# Fitting a nanobody to a nuclear transport factor 2 family protein

A glycine follows a proline in one loop of this target, and with no side chain, it offers a binder only backbone. The target is a nuclear transport factor 2 family protein from Gammaproteobacteria, possibly one domain of it, and the binder is a nanobody. All structures and binding effects here are computed and remain untested by experiment.

Target sequence: MSDEAKIRKIMELYTIGTYEGDANKLHQSFHPKAVMNGYLMGELMIATPDPFIEEMCKAPIKNATTDYKGEITYIDIAGKVATVILKEIGFPGGLSFTNYFHLIDDGSGWKIISKAFNSTP

Starting nanobody: QVKLEESGGGLVQAGGSLRLSCAASGSLSSIYFMGWFRQAPGKEREFVADITIEGGRTYYADSVKGRFTIYRDNYKNTVYLQMNSLKPEDTAVYYCNAFDVKGFKYYWGQGTQVTVSS

Numbering is sequential along each chain, with no antibody scheme. Each step is compared with the baseline, the best design so far.

## 1. Tyr32→Phe and Lys105→Val

Binder Tyr32, in CDR1, rests against target Met41, Gly93 and Leu95 and hydrogen-bonds to the Gly93 backbone. Binder Lys105, in CDR3, sits near the like-charged target Lys58.

With both substitutions, predicted binding weakens sharply, and the baseline stays. The variant cannot be placed reliably on the target. Losing the tyrosine hydroxyl or the lysine charge could be responsible.

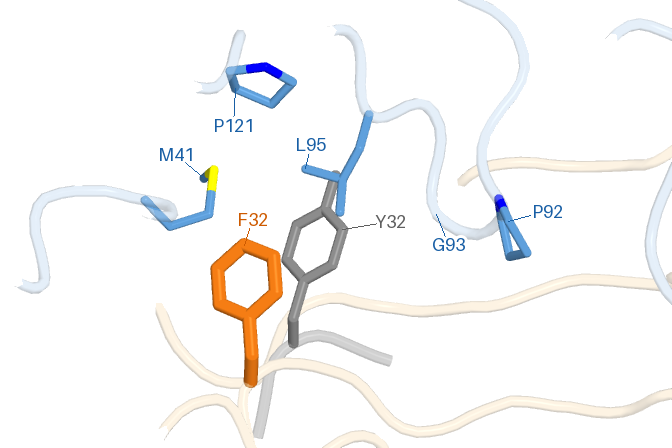
Binder Tyr32→Phe beside target Met41, Gly93 and Leu95, with the old side chain gray, the new one orange and target residues blue. Dashes in these pictures mark polar contacts in a single prediction; a bond that most other predictions lack is treated as absent in the text.

## 2. Leu28→Thr

Binder Leu28, in CDR1, has no lasting contact with the target.

Leu28→Thr appears to boost predicted binding and joins the baseline. Threonine makes no steady contact either, so the interface does not explain the gain.

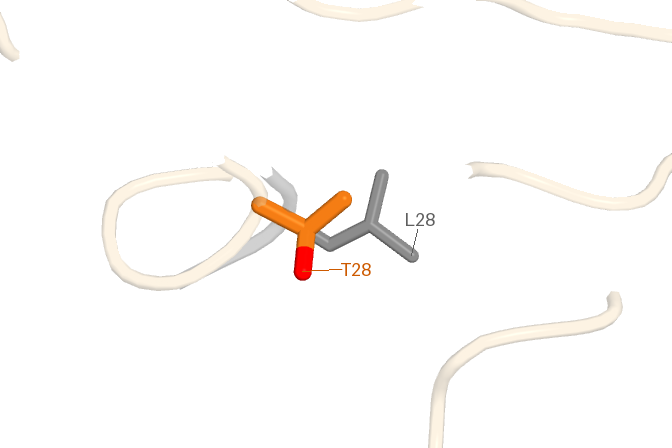
Binder Leu28→Thr, with no target residue near enough to draw.

## 3. Tyr59→Asp

Binder Tyr59, in CDR2, lies against target Gly93 and Gly94.

This substitution is predicted to strengthen binding and is carried forward. Aspartate gives up that packing without replacing it. The ring seems dispensable, though the reason for the improvement is unclear.

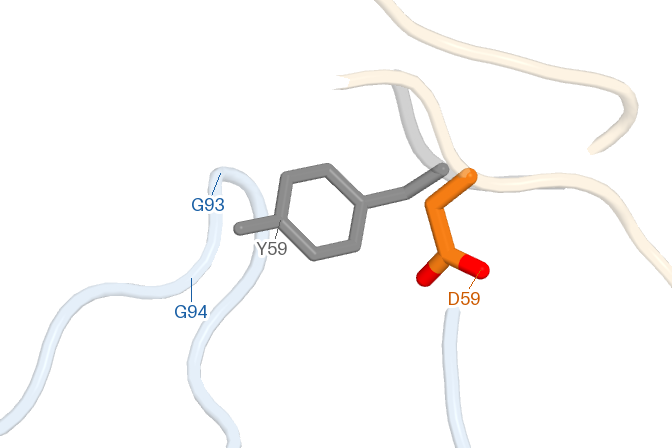
Binder Tyr59→Asp beside target Gly93 and Gly94.

## 4. Thr52→Gln

Binder Thr52, in CDR2, only grazes target Gly93.

With Thr52→Gln, modeled binding weakens greatly, so threonine stays. Glutamine does form a hydrogen bond to the Gly93 backbone, and the contacts offer no explanation for the loss.

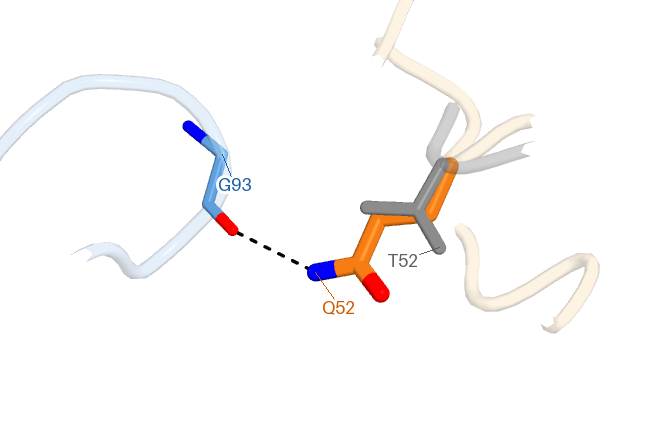
Binder Thr52→Gln beside target Gly93.

## 5. Thr52→Ser and Arg57→Ser

Both binder residues belong to CDR2. Thr52 brushes target Gly93, while Arg57 lightly touches Gly93 and Gly94.

Once both serines are in place, the binder is expected to hold the target far more loosely, and the pair is dropped. No dependable binding arrangement emerges. The longer side chains may support the loop, but their roles cannot be separated here.

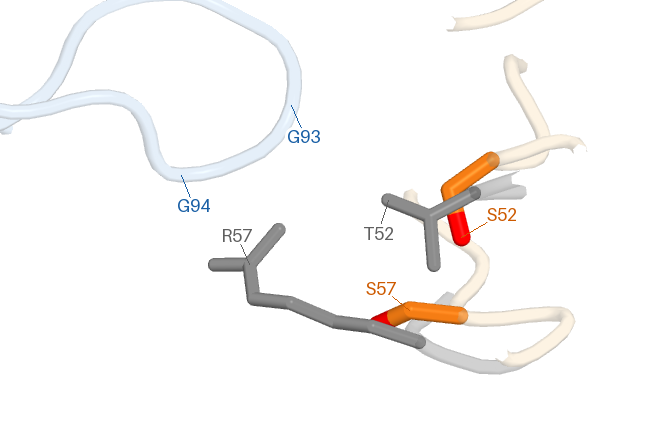
Binder Thr52→Ser and Arg57→Ser beside target Gly93 and Gly94.

## 6. Tyr106→Glu

Binder Tyr106, in CDR3, leans on target Ala59 and hydrogen-bonds through its own backbone to target Glu55.

Tyr106→Glu appears to compromise predicted binding severely and is not kept. The binder's position becomes uncertain. Plausibly, removing the ring costs packing, while the new carboxylate repels target Glu55.

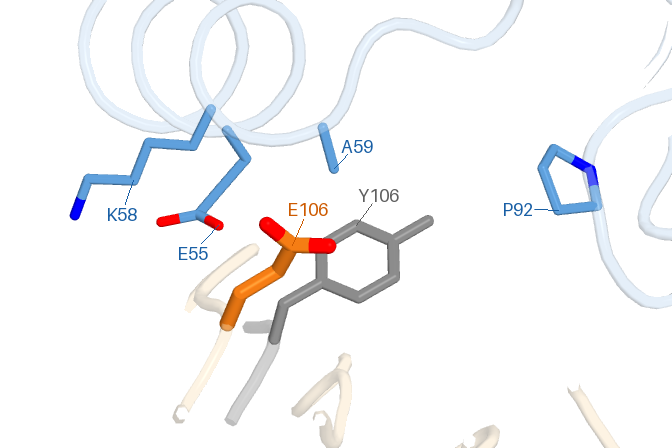
Binder Tyr106→Glu beside target Glu55, Lys58 and Ala59.

## 7. Lys105→Asp

In the current baseline, binder Lys105 forms a salt bridge with target Glu55 while remaining close to target Lys58.

The substitution is predicted to weaken binding greatly, so lysine stays. No reliable complex is found. The salt bridge probably outweighs any repulsion from Lys58, and valine in step 1 could not have formed it either.

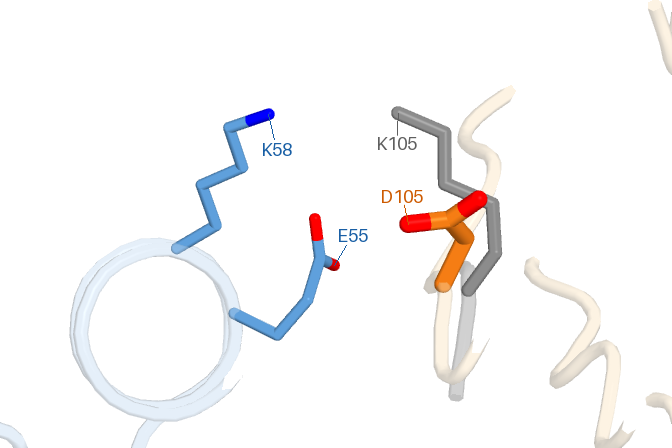
Binder Lys105→Asp beside target Glu55 and Lys58.

## 8. Phe33→Leu and Phe104→Trp

Binder Phe33, in CDR1, covers target Pro92 and Gly93. Binder Phe104, in CDR3, nestles among target Leu40, Met45, Phe52, Glu55 and Met56.

With this pair, predicted binding improves, and both enter the baseline. Leu33 keeps the same partners. Trp104 leaves target Glu55 but reaches Phe97 and Phe117, while binder Tyr106 now rests against that glutamate. The larger ring may fill the hydrophobic pocket better, although neither substitution can take the credit alone.

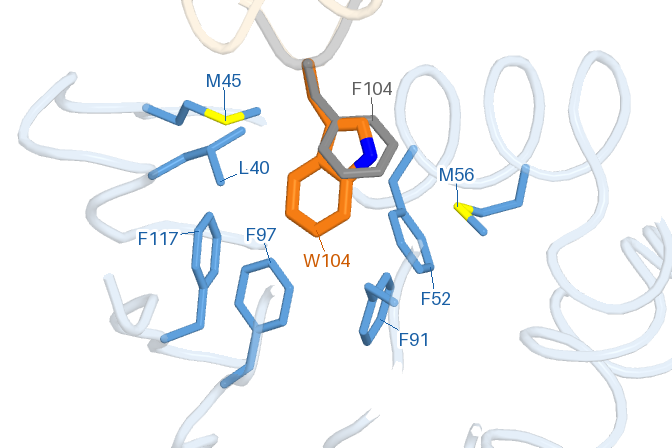
Binder Phe104→Trp among target Leu40, Met45, Phe52, Met56, Phe97 and Phe117.

## 9. Thr52→Gln

In this baseline, binder Thr52 sits snugly against target Gly93.

Once glutamine replaces it, the binder is expected to bind more loosely, and the baseline is unchanged. The hydrogen bond to the Gly93 backbone reappears. Such a bond need not bring a gain, since both partners must give up bonds to water.

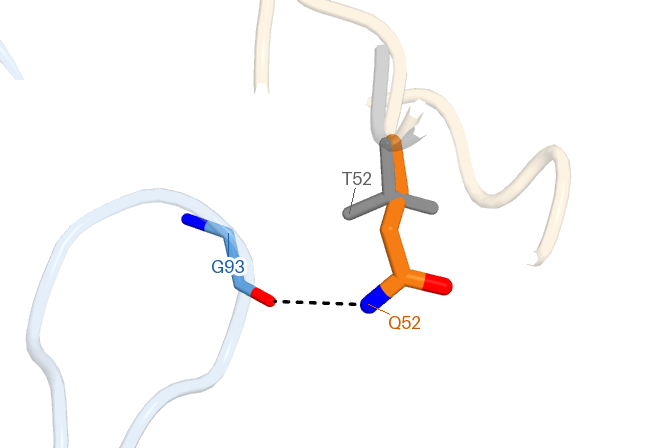
Binder Thr52→Gln next to target Gly93.

## 10. Ser30→Thr

Binder Ser30, in CDR1, makes no consistent target contact.

Ser30→Thr appears roughly neutral in the predictions and is not adopted. Threonine just reaches target Glu43, probably too lightly to matter.

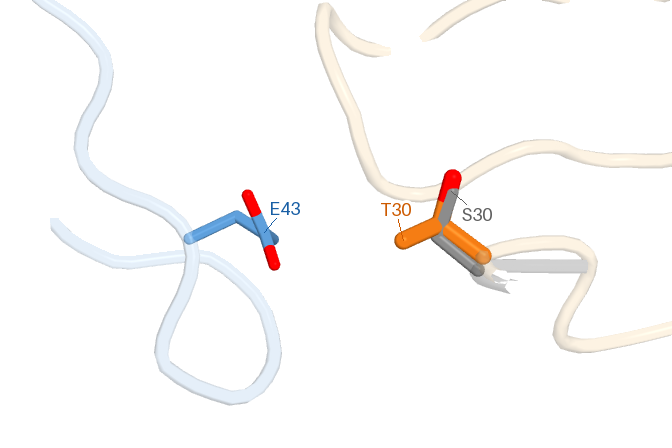
Binder Ser30→Thr beside target Glu43.

## 11. Trp104→Tyr

Binder Trp104 occupies the pocket lined by target Leu40, Met45, Phe52, Met56, Phe97 and Phe117.

Tyrosine is predicted to weaken binding sharply, so tryptophan remains. Tyr104 touches only target Leu40, Glu55 and Met56, and binder Tyr106 loses its packing against that glutamate. Because phenylalanine reached Met45 and Phe52, size alone seems an incomplete explanation. The hydroxyl likely suits this oily pocket poorly.

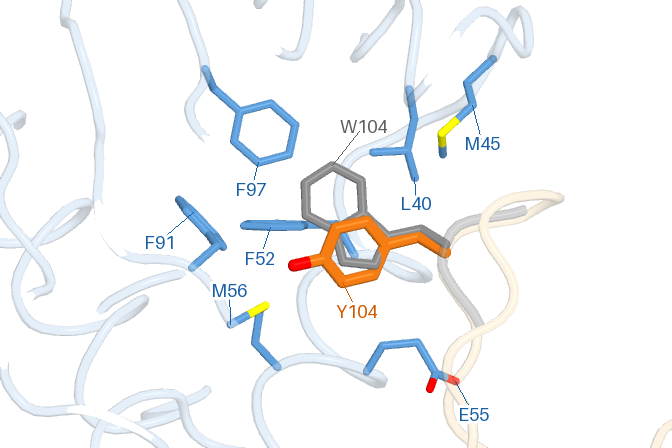
Binder Trp104→Tyr among target Leu40, Met45, Phe52, Glu55, Met56 and Phe97.

## 12. Gly55→Glu

Binder Gly55, in CDR2, has no stable contact with the target.

With Gly55→Glu, modeled binding improves, and this variant becomes the baseline. The new glutamate also lacks steady contact, and binder Thr52 eases away from target Gly93. These changes leave the gain unexplained.

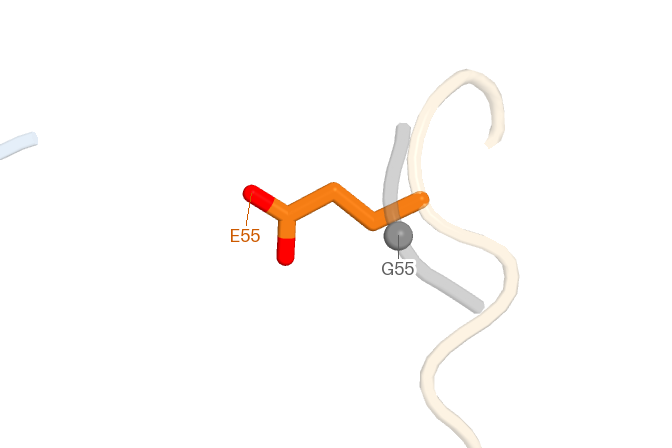
Binder Gly55→Glu, with no target residue close enough to show.

## 13. Tyr32→Asn

Binder Tyr32 still lies against target Met41, Gly93 and Leu95, hydrogen-bonded to the Gly93 backbone.

Once asparagine takes its place, the binder is expected to bind far more loosely, and the substitution is discarded. The model gives no trustworthy placement. Asparagine can hydrogen-bond, but presumably lacks the reach and nonpolar surface that tyrosine supplies.

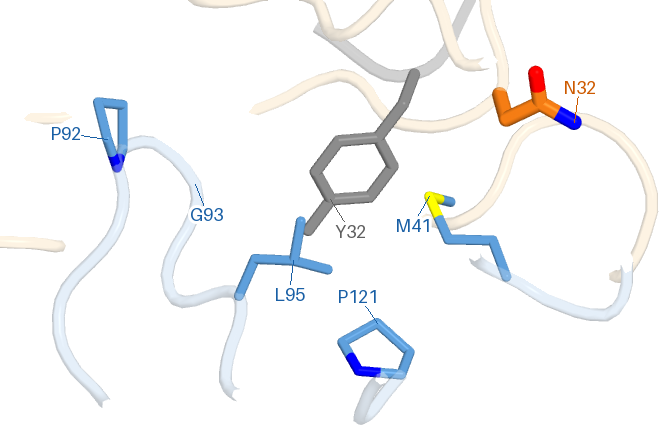
Binder Tyr32→Asn beside target Met41, Gly93 and Leu95.

## 14. Tyr106→Asn

Binder Tyr106 rests against target Glu55 and Ala59, with its backbone hydrogen-bonded to that glutamate.

Tyr106→Asn appears to compromise predicted binding, so tyrosine is retained. Asparagine preserves the backbone bond and adds another hydrogen bond to target Glu55, but the ring's packing disappears. Binder Phe99 also loses target Leu95, and binder Trp108 loses its hydrogen bond to the target Lys58 backbone. The ring may help seat its neighbors, which would also fit step 6.

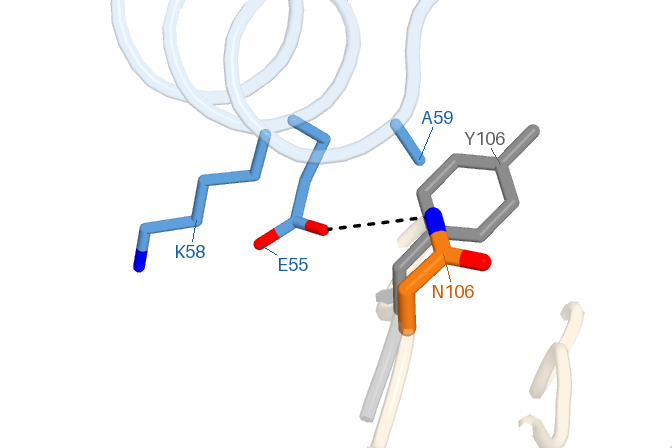
Binder Tyr106→Asn beside target Glu55, Lys58 and Ala59.

## 15. Thr52→Gln

Binder Thr52 once more makes only glancing contact with target Gly93.

Here glutamine is predicted to leave binding about the same, and it is not carried forward. It again bonds to the Gly93 backbone, while binder Arg57 loses its own bond there and binder Trp108 gains contact with target Ala59. These changes may cancel. Compared with steps 4 and 9, the result suggests that glutamine's cost depends on the surrounding design.

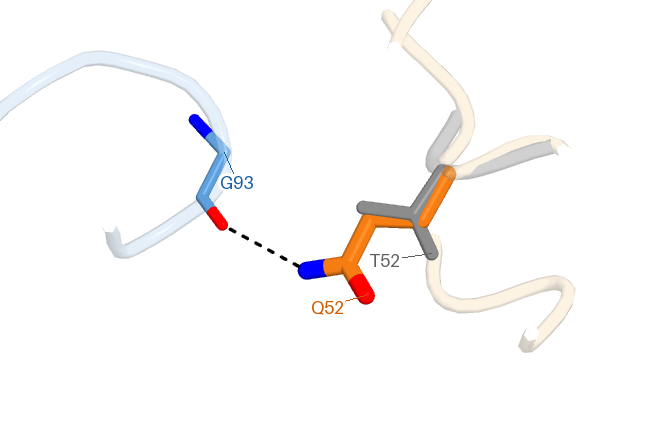
Binder Thr52→Gln alongside target Gly93.

## 16. Tyr32→Pro and Tyr106→Ile

Binder Tyr32 contacts target Met41, Gly93 and Leu95, while binder Tyr106 contacts target Glu55 and Ala59. Each also hydrogen-bonds to the target.

With both replaced, predicted binding weakens greatly, and the baseline stands. The binder finds no convincing position. Either lost ring could be responsible, as steps 6, 13 and 14 suggest, and proline may also distort CDR1.

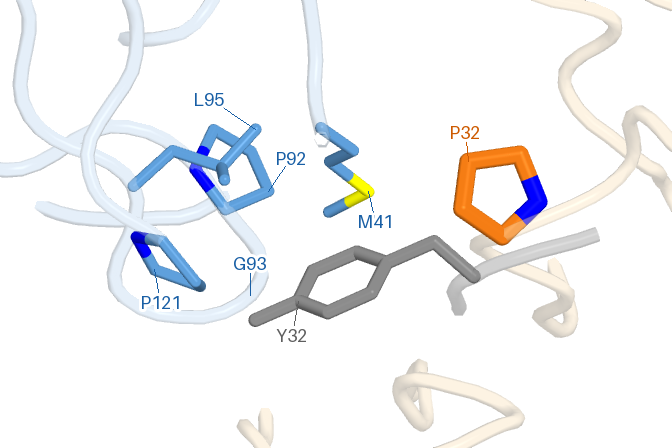
Binder Tyr32→Pro beside target Met41, Gly93 and Leu95.

## What the predictions favor

The best design is the baseline from step 12, carrying Leu28→Thr, Phe33→Leu, Gly55→Glu, Tyr59→Asp and Phe104→Trp. It is predicted to bind far better than the start, and its interface is modeled with confidence.

Final nanobody: QVKLEESGGGLVQAGGSLRLSCAASGSTSSIYLMGWFRQAPGKEREFVADITIEEGRTDYADSVKGRFTIYRDNYKNTVYLQMNSLKPEDTAVYYCNAFDVKGWKYYWGQGTQVTVSS

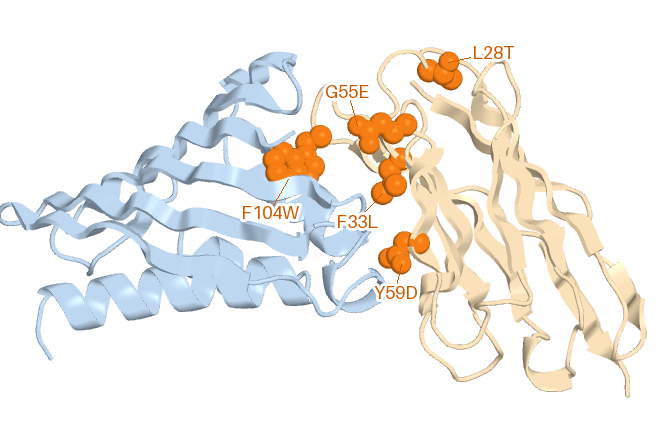
The final complex, with the target pale blue, the binder pale orange and side chains that differ from the start as orange spheres.

The predictions favor a large, mostly nonpolar aromatic at binder position 104, where tryptophan reaches target Leu40, Met45, Phe52, Phe97 and Phe117. At the target's Gly93 loop, they favor binder Tyr32, which combines packing with a hydrogen bond to the target backbone. At the helix carrying target Glu55, they favor a positive charge at binder position 105 and a tyrosine ring at 106.

Binder Leu33, Arg57, Phe99 and Val101 and framework residues Phe37, Phe47 and Trp108 complete the modeled interface, though none was varied alone. Polar side chains are favored at binder positions 28, 55 and 59, for reasons the contacts do not reveal.

The predictions argue against tyrosine at binder position 104, acidic residues at 105 or 106, and small replacements for Tyr32 or Tyr106. They also give no reason to trade binder Thr52 for glutamine, whose new hydrogen bond never improves predicted binding.